A minibinder against an archaeal DUF3368 domain-containing protein

Target sequence: MGPEVKAVADSGPIIHLREIGALKALGIFKIIIPPAVNEEIRGRPPKAAVNAGFDNNLAQILQNEFELALAESQCIALAKAQSIRLFLTDGLDARTTAKEMGLEPHGTVGILLKAYRKRVFSKKETIELVKKLKTHSTRYITSDITNYTVEEIMKT

Starting binder sequence: MTEQEREIAEIRRQIRKVKRKLKINPRLLKTESGETGEFLQEFYPNLIKRLAELRAELAYVESQ

Predicted starting complex, target first:
Amino acid sequence: MGPEVKAVADSGPIIHLREIGALKALGIFKIIIPPAVNEEIRGRPPKAAVNAGFDNNLAQILQNEFELALAESQCIALAKAQSIRLFLTDGLDARTTAKEMGLEPHGTVGILLKAYRKRVFSKKETIELVKKLKTHSTRYITSDITNYTVEEIMKT
Amino acid sequence: MTEQEREIAEIRRQIRKVKRKLKINPRLLKTESGETGEFLQEFYPNLIKRLAELRAELAYVESQ
Repeated sequence: MGPEVKAVADSGPIIHLREIGALKALGIFKIIIPPAVNEEIRGRPPKAAVNAGFDNNLAQILQNEFELALAESQCIALAKAQSIRLFLTDGLDARTTAKEMGLEPHGTVGILLKAYRKRVFSKKETIELVKKLKTHSTRYITSDITNYTVEEIMKT
Repeated sequence: MTEQEREIAEIRRQIRKVKRKLKINPRLLKTESGETGEFLQEFYPNLIKRLAELRAELAYVESQ
């Protein structure tokens, strides 16, 4: 087992990967979630450590002044407090704020691509999963990103 | 609405959000200290950089 890369995960990628039967893609990370994400994903959780060690004042500012969702705000505050650079989210505003705070956000499509590069899925499996994601999760993931990702995978 | 028009609208939405944060950040720095204050001090120059990047992206997309 190689070193596990820590990532703070929002609910979106977890739910989307569950919907398409691809939760094992998260196995390339050591997943850490704040309490608000844990509440949102109740049911069939992935292997994840719940951690409340974040600056609640910062989370409240992110939510109330910068208009992020509670879960997104806790994720960003948690990532900063724990010095975890990777933040898994599909929320466009959360991704933008994370970048502005020096974090590295990745969406569900990016997670599938990383899983492919780490050989969790074959080329064919990855293309099918990206296409399946397009049909299940159109609200948060654009067709341009999914089409581009399929095209890049096809070249390899 | 064309794909270009949709892309321009999204970039403009992001610019509005960054501008709002740039107004809020100095106000919060007047009352916030410790880790939160340090965070807001780091956040402000990143917001300035992000705004410049978005304005350049908008200009590029509008020229296509």

All structures and binding effects described here were predicted by computation, and none is an experimental result.

The first variant carried the binder mutations Leu28→Tyr/Phe43→Leu. Leu28, on the first helix, had rested against target Glu65 and Phe66, and Phe43, on the second, against target Phe66, Glu100 and Met101. Predicted affinity was lower, and the starting design remained the current lead. No reliable binding arrangement emerged, perhaps because both mutations reshaped the packing around Phe66.

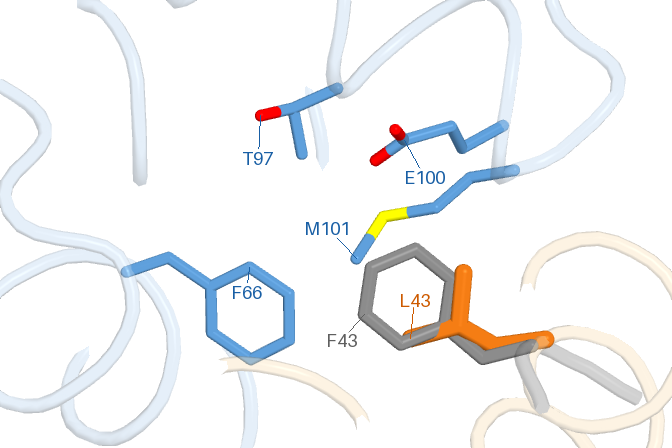
Phe43→Leu near target Phe66, Glu100 and Met101, with the old side chain gray, the new one orange and target residues blue. Only one of the repeated predictions is pictured each time, with dashes for its possible hydrogen bonds; the text follows the consensus of the predictions, so the two can differ.

Lys17→Tyr/Ile24→Asn altered the first helix, where Lys17 had formed salt bridges with target Glu67 and Asp93, and Ile24 had lain against target Glu65 and Phe66. The pair was computed to be unfavorable. The binder's placement became uncertain, plausibly through loss of both a positive charge and a nonpolar contact.

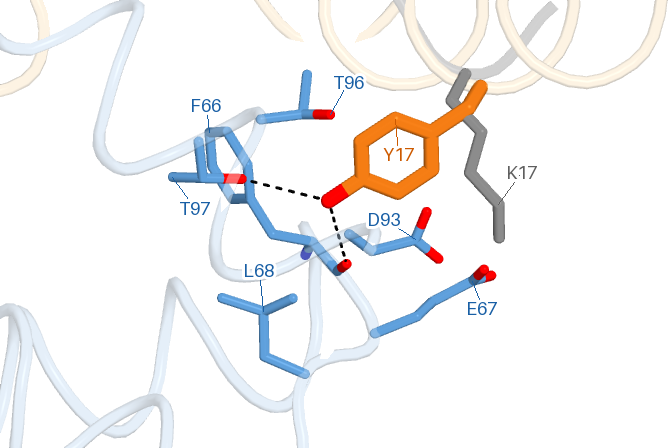
Lys17→Tyr near target Phe66, Glu67 and Asp93.

Lys17→Tyr was then tested alone, replacing the partner of those two target carboxylates. It was expected to reduce affinity. Again no dependable complex was modelled, suggesting that a bulky, neutral ring could not substitute for lysine between the acids.

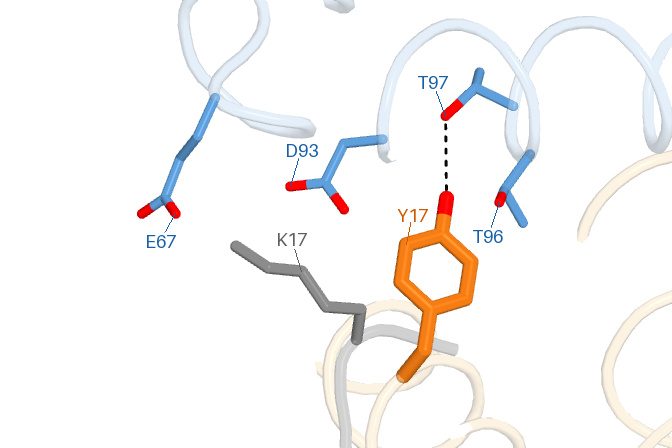
Lys17→Tyr near target Glu67, Asp93 and Thr97.

Lys17→Arg/Arg20→Ala changed the same lysine and the arginine one turn along, which had also paired with target Glu67. This variant was expected to hurt binding. Its position on the target was unresolved, so the cost could have come from arginine's larger head at 17, the truncation at 20, or both.

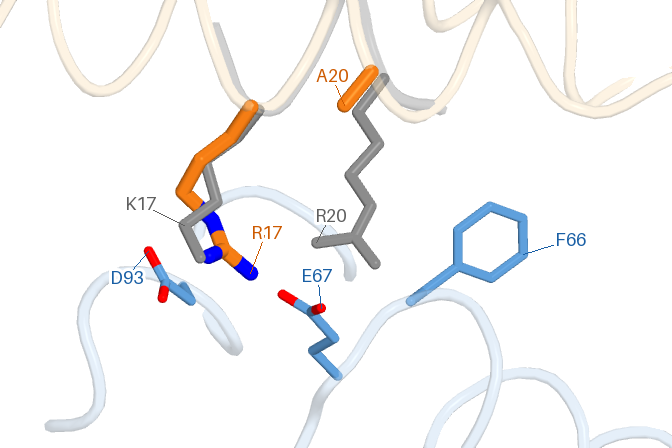
Lys17→Arg/Arg20→Ala, laid onto the earlier design's pose, near target Glu67 and Asp93.

Phe43→Met replaced the ring that sat against target Phe66, Glu100 and Met101. Predicted affinity was much higher, and the variant became the current lead. Methionine kept the same partners, while binder Lys21 gained packing against Glu100. A long, flexible chain probably fitted this site better than a rigid ring or the shorter, branched leucine tried earlier.

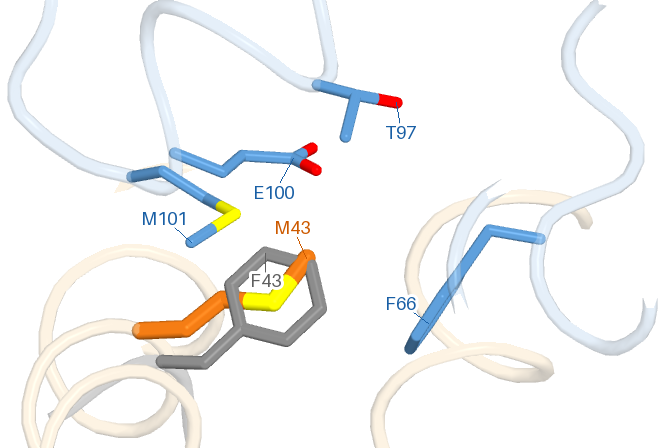
Phe43→Met near target Phe66, Glu100 and Met101.

In Glu32→His/Phe39→Asn, the glutamate of the binder's loop had hydrogen-bonded to target Asn57 and touched Ile61, while Phe39 on the second helix had contacted target Leu58, Lys80 and Met101. The combination was expected to enhance affinity and was carried forward. His32 stayed against Ile61, and Asn39 kept the ring's neighbors. Removing an acid near an acidic surface may have helped, as may a polar group beside Lys80, but the contributions were not separated.

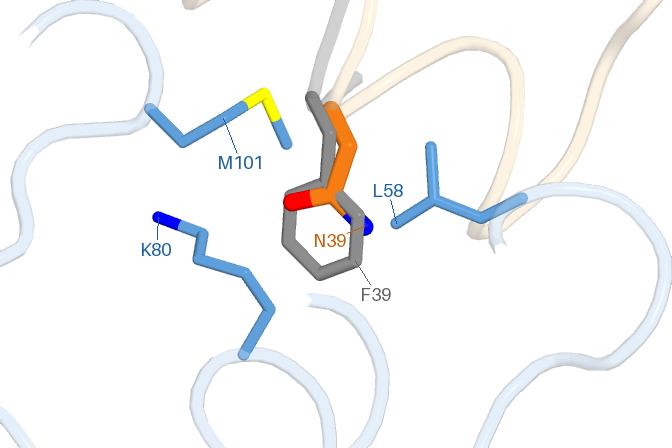
Phe39→Asn near target Leu58, Lys80 and Met101.

Arg13→Leu/Leu28→Tyr involved a first-helix salt bridge to target Asp93 and the packing against target Glu65 and Phe66. The result was computed to be unfavorable. Leu13 made no lasting contact, and Tyr28 traded Phe66 for Ile61 while hydrogen-bonding to Glu65. Binder Lys17 also lost its bridge to target Glu67, so weaker charge pairing was a plausible cause.

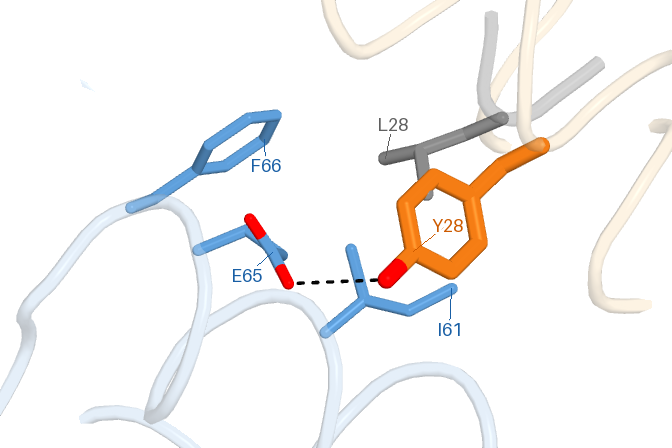
Leu28→Tyr near target Ile61, Glu65 and Phe66.

Next came Arg20→Met/Glu35→Lys. Arg20 had engaged target Glu67 and the backbone of Glu65, while Glu35 on the second helix had sat near the like-charged target Asp55. Predicted affinity was essentially unchanged, and the current lead stood. Both new side chains merely grazed the target. Relief of repulsion at 35 may have offset the loss at 20.

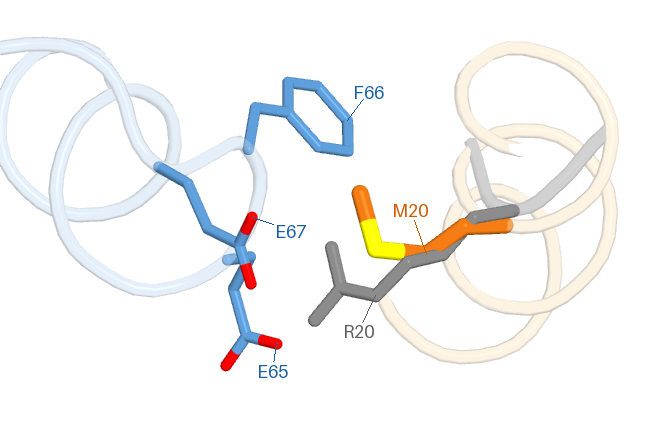
Arg20→Met near target Glu65 and Glu67.

Glu10→Trp/Lys21→Asn changed a first-helix acid near target Asp93 and a lysine that had contacted target Phe66, hydrogen-bonded to Thr97 and paired with Glu100. It was expected to reduce affinity. Trp10 reached target Leu92, and Asn21 touched Phe66 and hydrogen-bonded to Glu100. The short asparagine no longer packed against Glu100, which may have contributed.

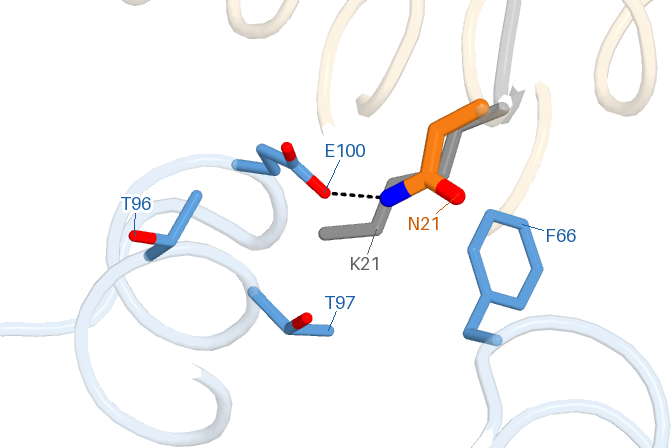
Lys21→Asn near target Phe66, Thr97 and Glu100.

On the second helix, Glu42→Val/Leu47→Met replaced a salt bridge partner of target Lys80 and a leucine lying against target Glu100. The computed effect was neutral, and neither mutation was kept. Val42 made little contact, whereas Met47 additionally reached target Phe66, possibly compensating for the missing bridge.

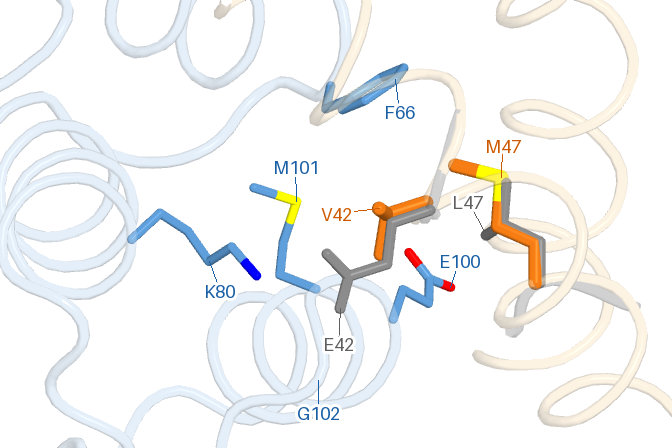
Glu42→Val/Leu47→Met near target Phe66, Lys80 and Glu100.

Gln14→Glu/Lys21→His altered a first-helix hydrogen bond to target Asp93 and the lysine beside target Phe66, Thr97 and Glu100. The pair was expected to help, and it became the current lead. Glu14 bonded to target Thr96 instead. His21 hydrogen-bonded to Glu100 and, unlike asparagine, packed against both it and Phe66. Binder Ile24 and Leu28 also gained contacts, suggesting closer seating of the helix, though neither mutation could be credited alone.

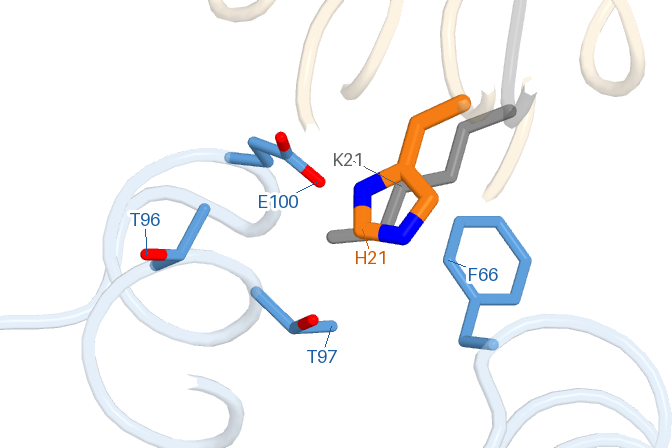
Lys21→His near target Phe66, Thr97 and Glu100.

Met43→Phe/Arg50→Lys changed the methionine against target Phe66, Glu100 and Met101, and a second-helix arginine near the positive target Lys99. Predicted affinity fell sharply. Lys50 scarcely met the target. Phe43 added a contact with target Thr97, but binder Glu14 and Leu28 each lost one, as though the ring had shifted the binder. This agreed with the preference for methionine seen in isolation.

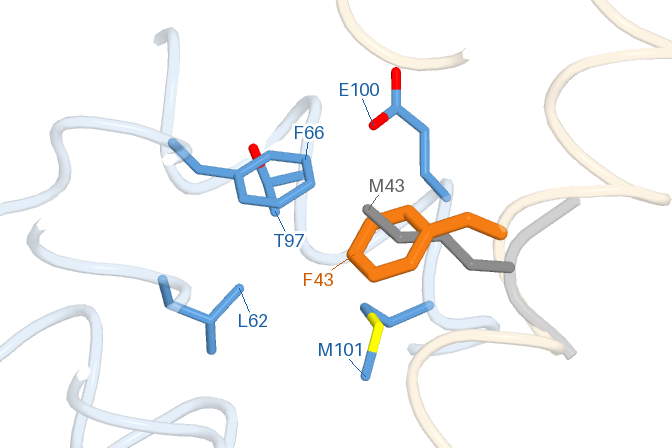
Met43→Phe near target Phe66, Thr97, Glu100 and Met101.

In Lys17→Glu/Thr36→Ile, the lysine had paired with target Asp93 and the second-helix threonine had hydrogen-bonded to target Asp55. These mutations were expected to hurt affinity. Glu17 now faced a like charge, and Ile36 spread across target Asp55, Asn57, Leu58 and Ile61 without hydrogen bonds. The extra packing apparently could not repay the polar losses.

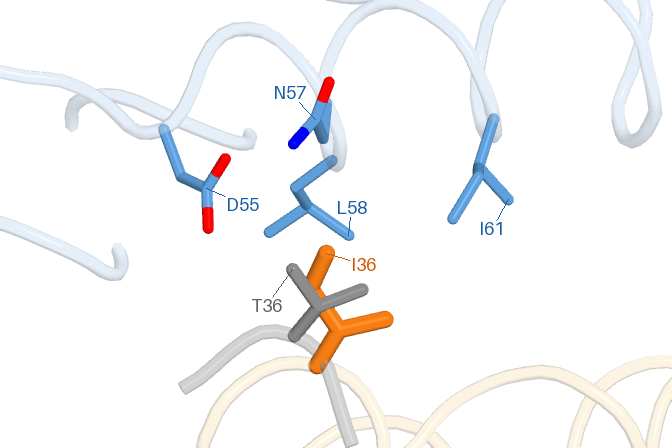
Thr36→Ile near target Asp55, Asn57, Leu58 and Ile61.

Arg6→Leu/Arg20→Tyr replaced a first-helix arginine with no regular target partner and the one that held target Glu65 and Glu67. It was computed to be strongly unfavorable. Leu6 stayed clear, Tyr20 only brushed Glu65, and binder His21 lost its bond to target Glu100. Since methionine had been tolerated at 20 alongside Glu35→Lys, the ring's bulk or the uncompensated loss of positive charge may have mattered.

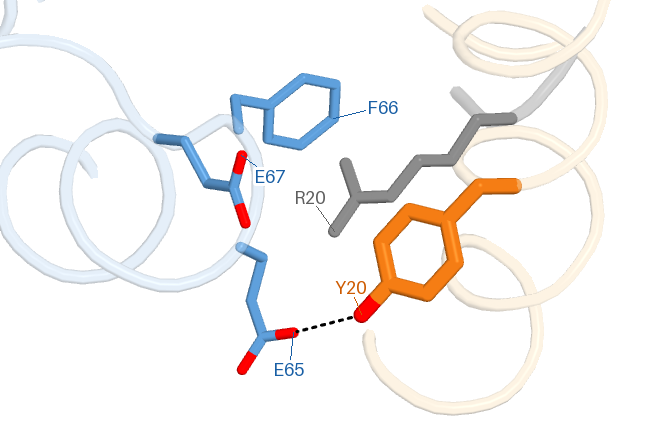
Arg20→Tyr near target Glu65 and Glu67.

Glu10→Ser/Arg12→Glu/Glu14→Gln/Leu22→Gln all lay on the first helix, where only Glu14 had made a steady contact, a hydrogen bond to target Thr96. Predicted affinity was higher, and all were adopted. Gln14 bonded to both target Asp93 and Thr96 and packed against Leu92, which Ser10 lightly touched. Positions 12 and 22 stayed out of contact. An amide can donate a hydrogen bond to aspartate, so glutamine probably suited this site, and the earlier gain with Glu14 may have owed more to His21.

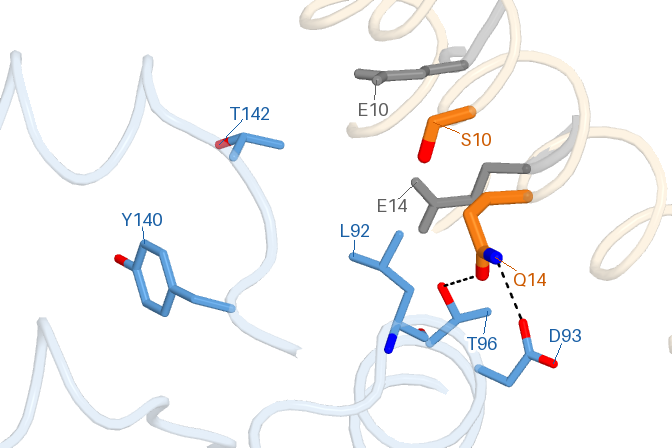
Glu14→Gln/Glu10→Ser near target Leu92, Asp93 and Thr96.

Ile24→Thr/His32→Gln changed the isoleucine against target Glu65 and Phe66 and the loop histidine, which by then hydrogen-bonded to target Asn57 and touched Ile61. The variant was expected to reduce affinity greatly. No trustworthy docking was obtained, possibly because threonine offered Phe66 too little nonpolar surface.

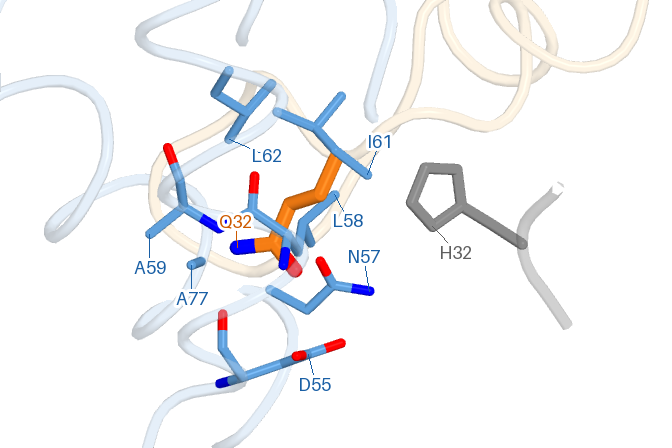
His32→Gln, laid onto the earlier design's pose, near target Asn57 and Ile61.

Ile24→Val/Leu40→Lys/Asn46→Asp/Leu54→Met combined that isoleucine with second-helix positions. Leu40 had grazed target Ile61, Asn46 had bonded to the backbone of target Glu100, and Leu54 had lacked a steady partner. Predicted affinity was far lower. The binding mode was uncertain, leaving the smaller valine, a lysine near nonpolar surface and an acid beside Glu100 all as possible causes.

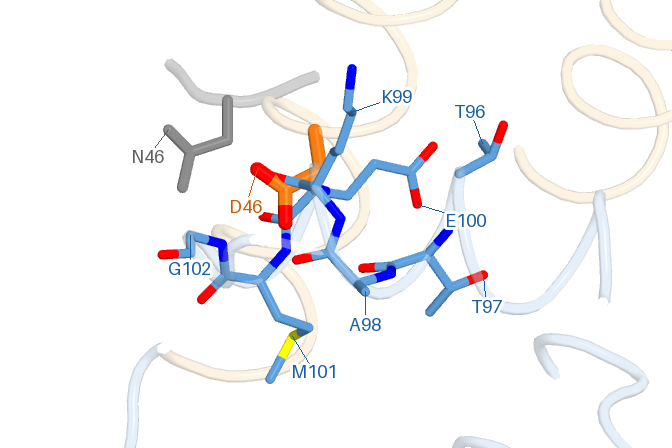
Asn46→Asp, laid onto the earlier design's pose, near target Lys99, Glu100 and Met101.

Ile24→Thr/Pro45→Ala paired the position beside target Glu65 and Phe66 with a second-helix proline outside the interface. This was computed to be highly unfavorable. Thr24 hardly reached either residue, and binder Arg20 and Leu28 lost contacts. Ala45 touched nothing on the target, so lost packing at 24 was the likelier explanation, although an effect on helix shape remained possible.

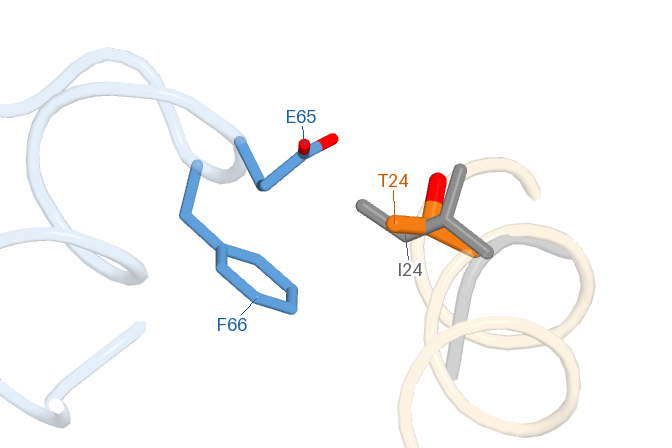
Ile24→Thr near target Glu65 and Phe66.

Glu7→Arg reversed a first-helix charge near target Asp144. It was expected to leave affinity about the same and was not retained. Arg7 found no stable partner, suggesting that the repulsion at this edge had cost little.

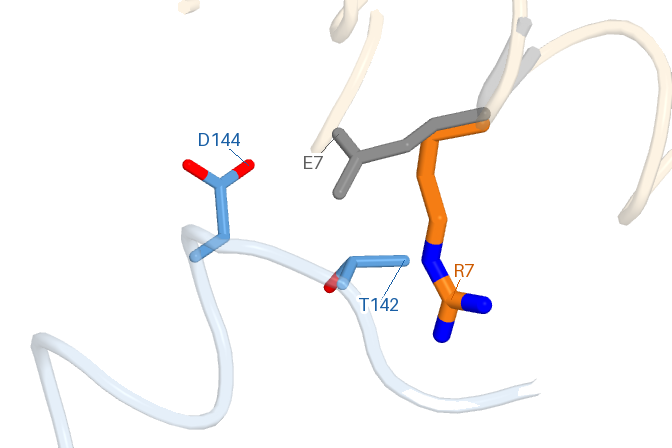
Glu7→Arg near target Thr142 and Asp144.

The best design overall was thus the one produced by Glu10→Ser/Arg12→Glu/Glu14→Gln/Leu22→Gln, which also carried His21, His32, Asn39 and Met43. Its interface was modelled with confidence, and its predicted affinity was far above that of the starting binder.

Final binder sequence: MTEQEREIASIERQIRKVKRHQKINPRLLKTHSGETGENLQEMYPNLIKRLAELRAELAYVESQ

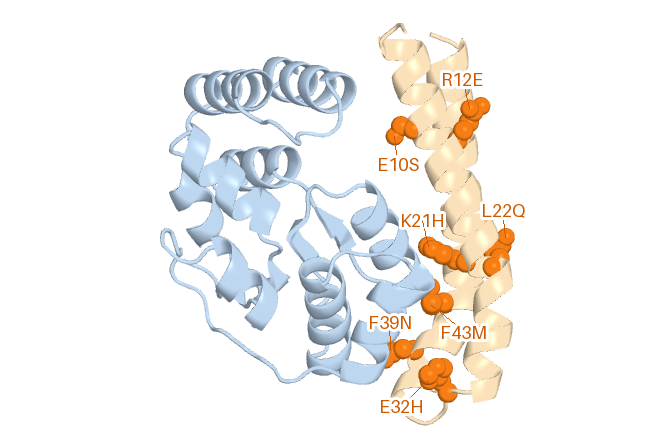
The final complex, with the target pale blue, the binder pale orange and side chains that differ from the start as orange spheres.

The predictions favored well-fitted nonpolar packing around target Phe66, with flexible methionine at binder position 43, isoleucine at 24 and leucine at 28. Beside it, they favored histidine at 21, able to pack and hydrogen-bond against target Glu100. The acidic patch of target Glu67 and Asp93 was best met by binder Lys17, supported by Arg13, Arg20 and the amide of Gln14. Elsewhere, the favored design used binder His32, Thr36, Asn39 and Asn46 as polar partners, though none was tested alone.

The predictions argued against aromatic rings at binder positions 17, 20, 28 and 43, smaller or polar residues at 24, and acids at 17 or 46. Only the comparisons of tyrosine with lysine at 17 and phenylalanine with methionine at 43 rested on single mutations, so the other cautions were less certain.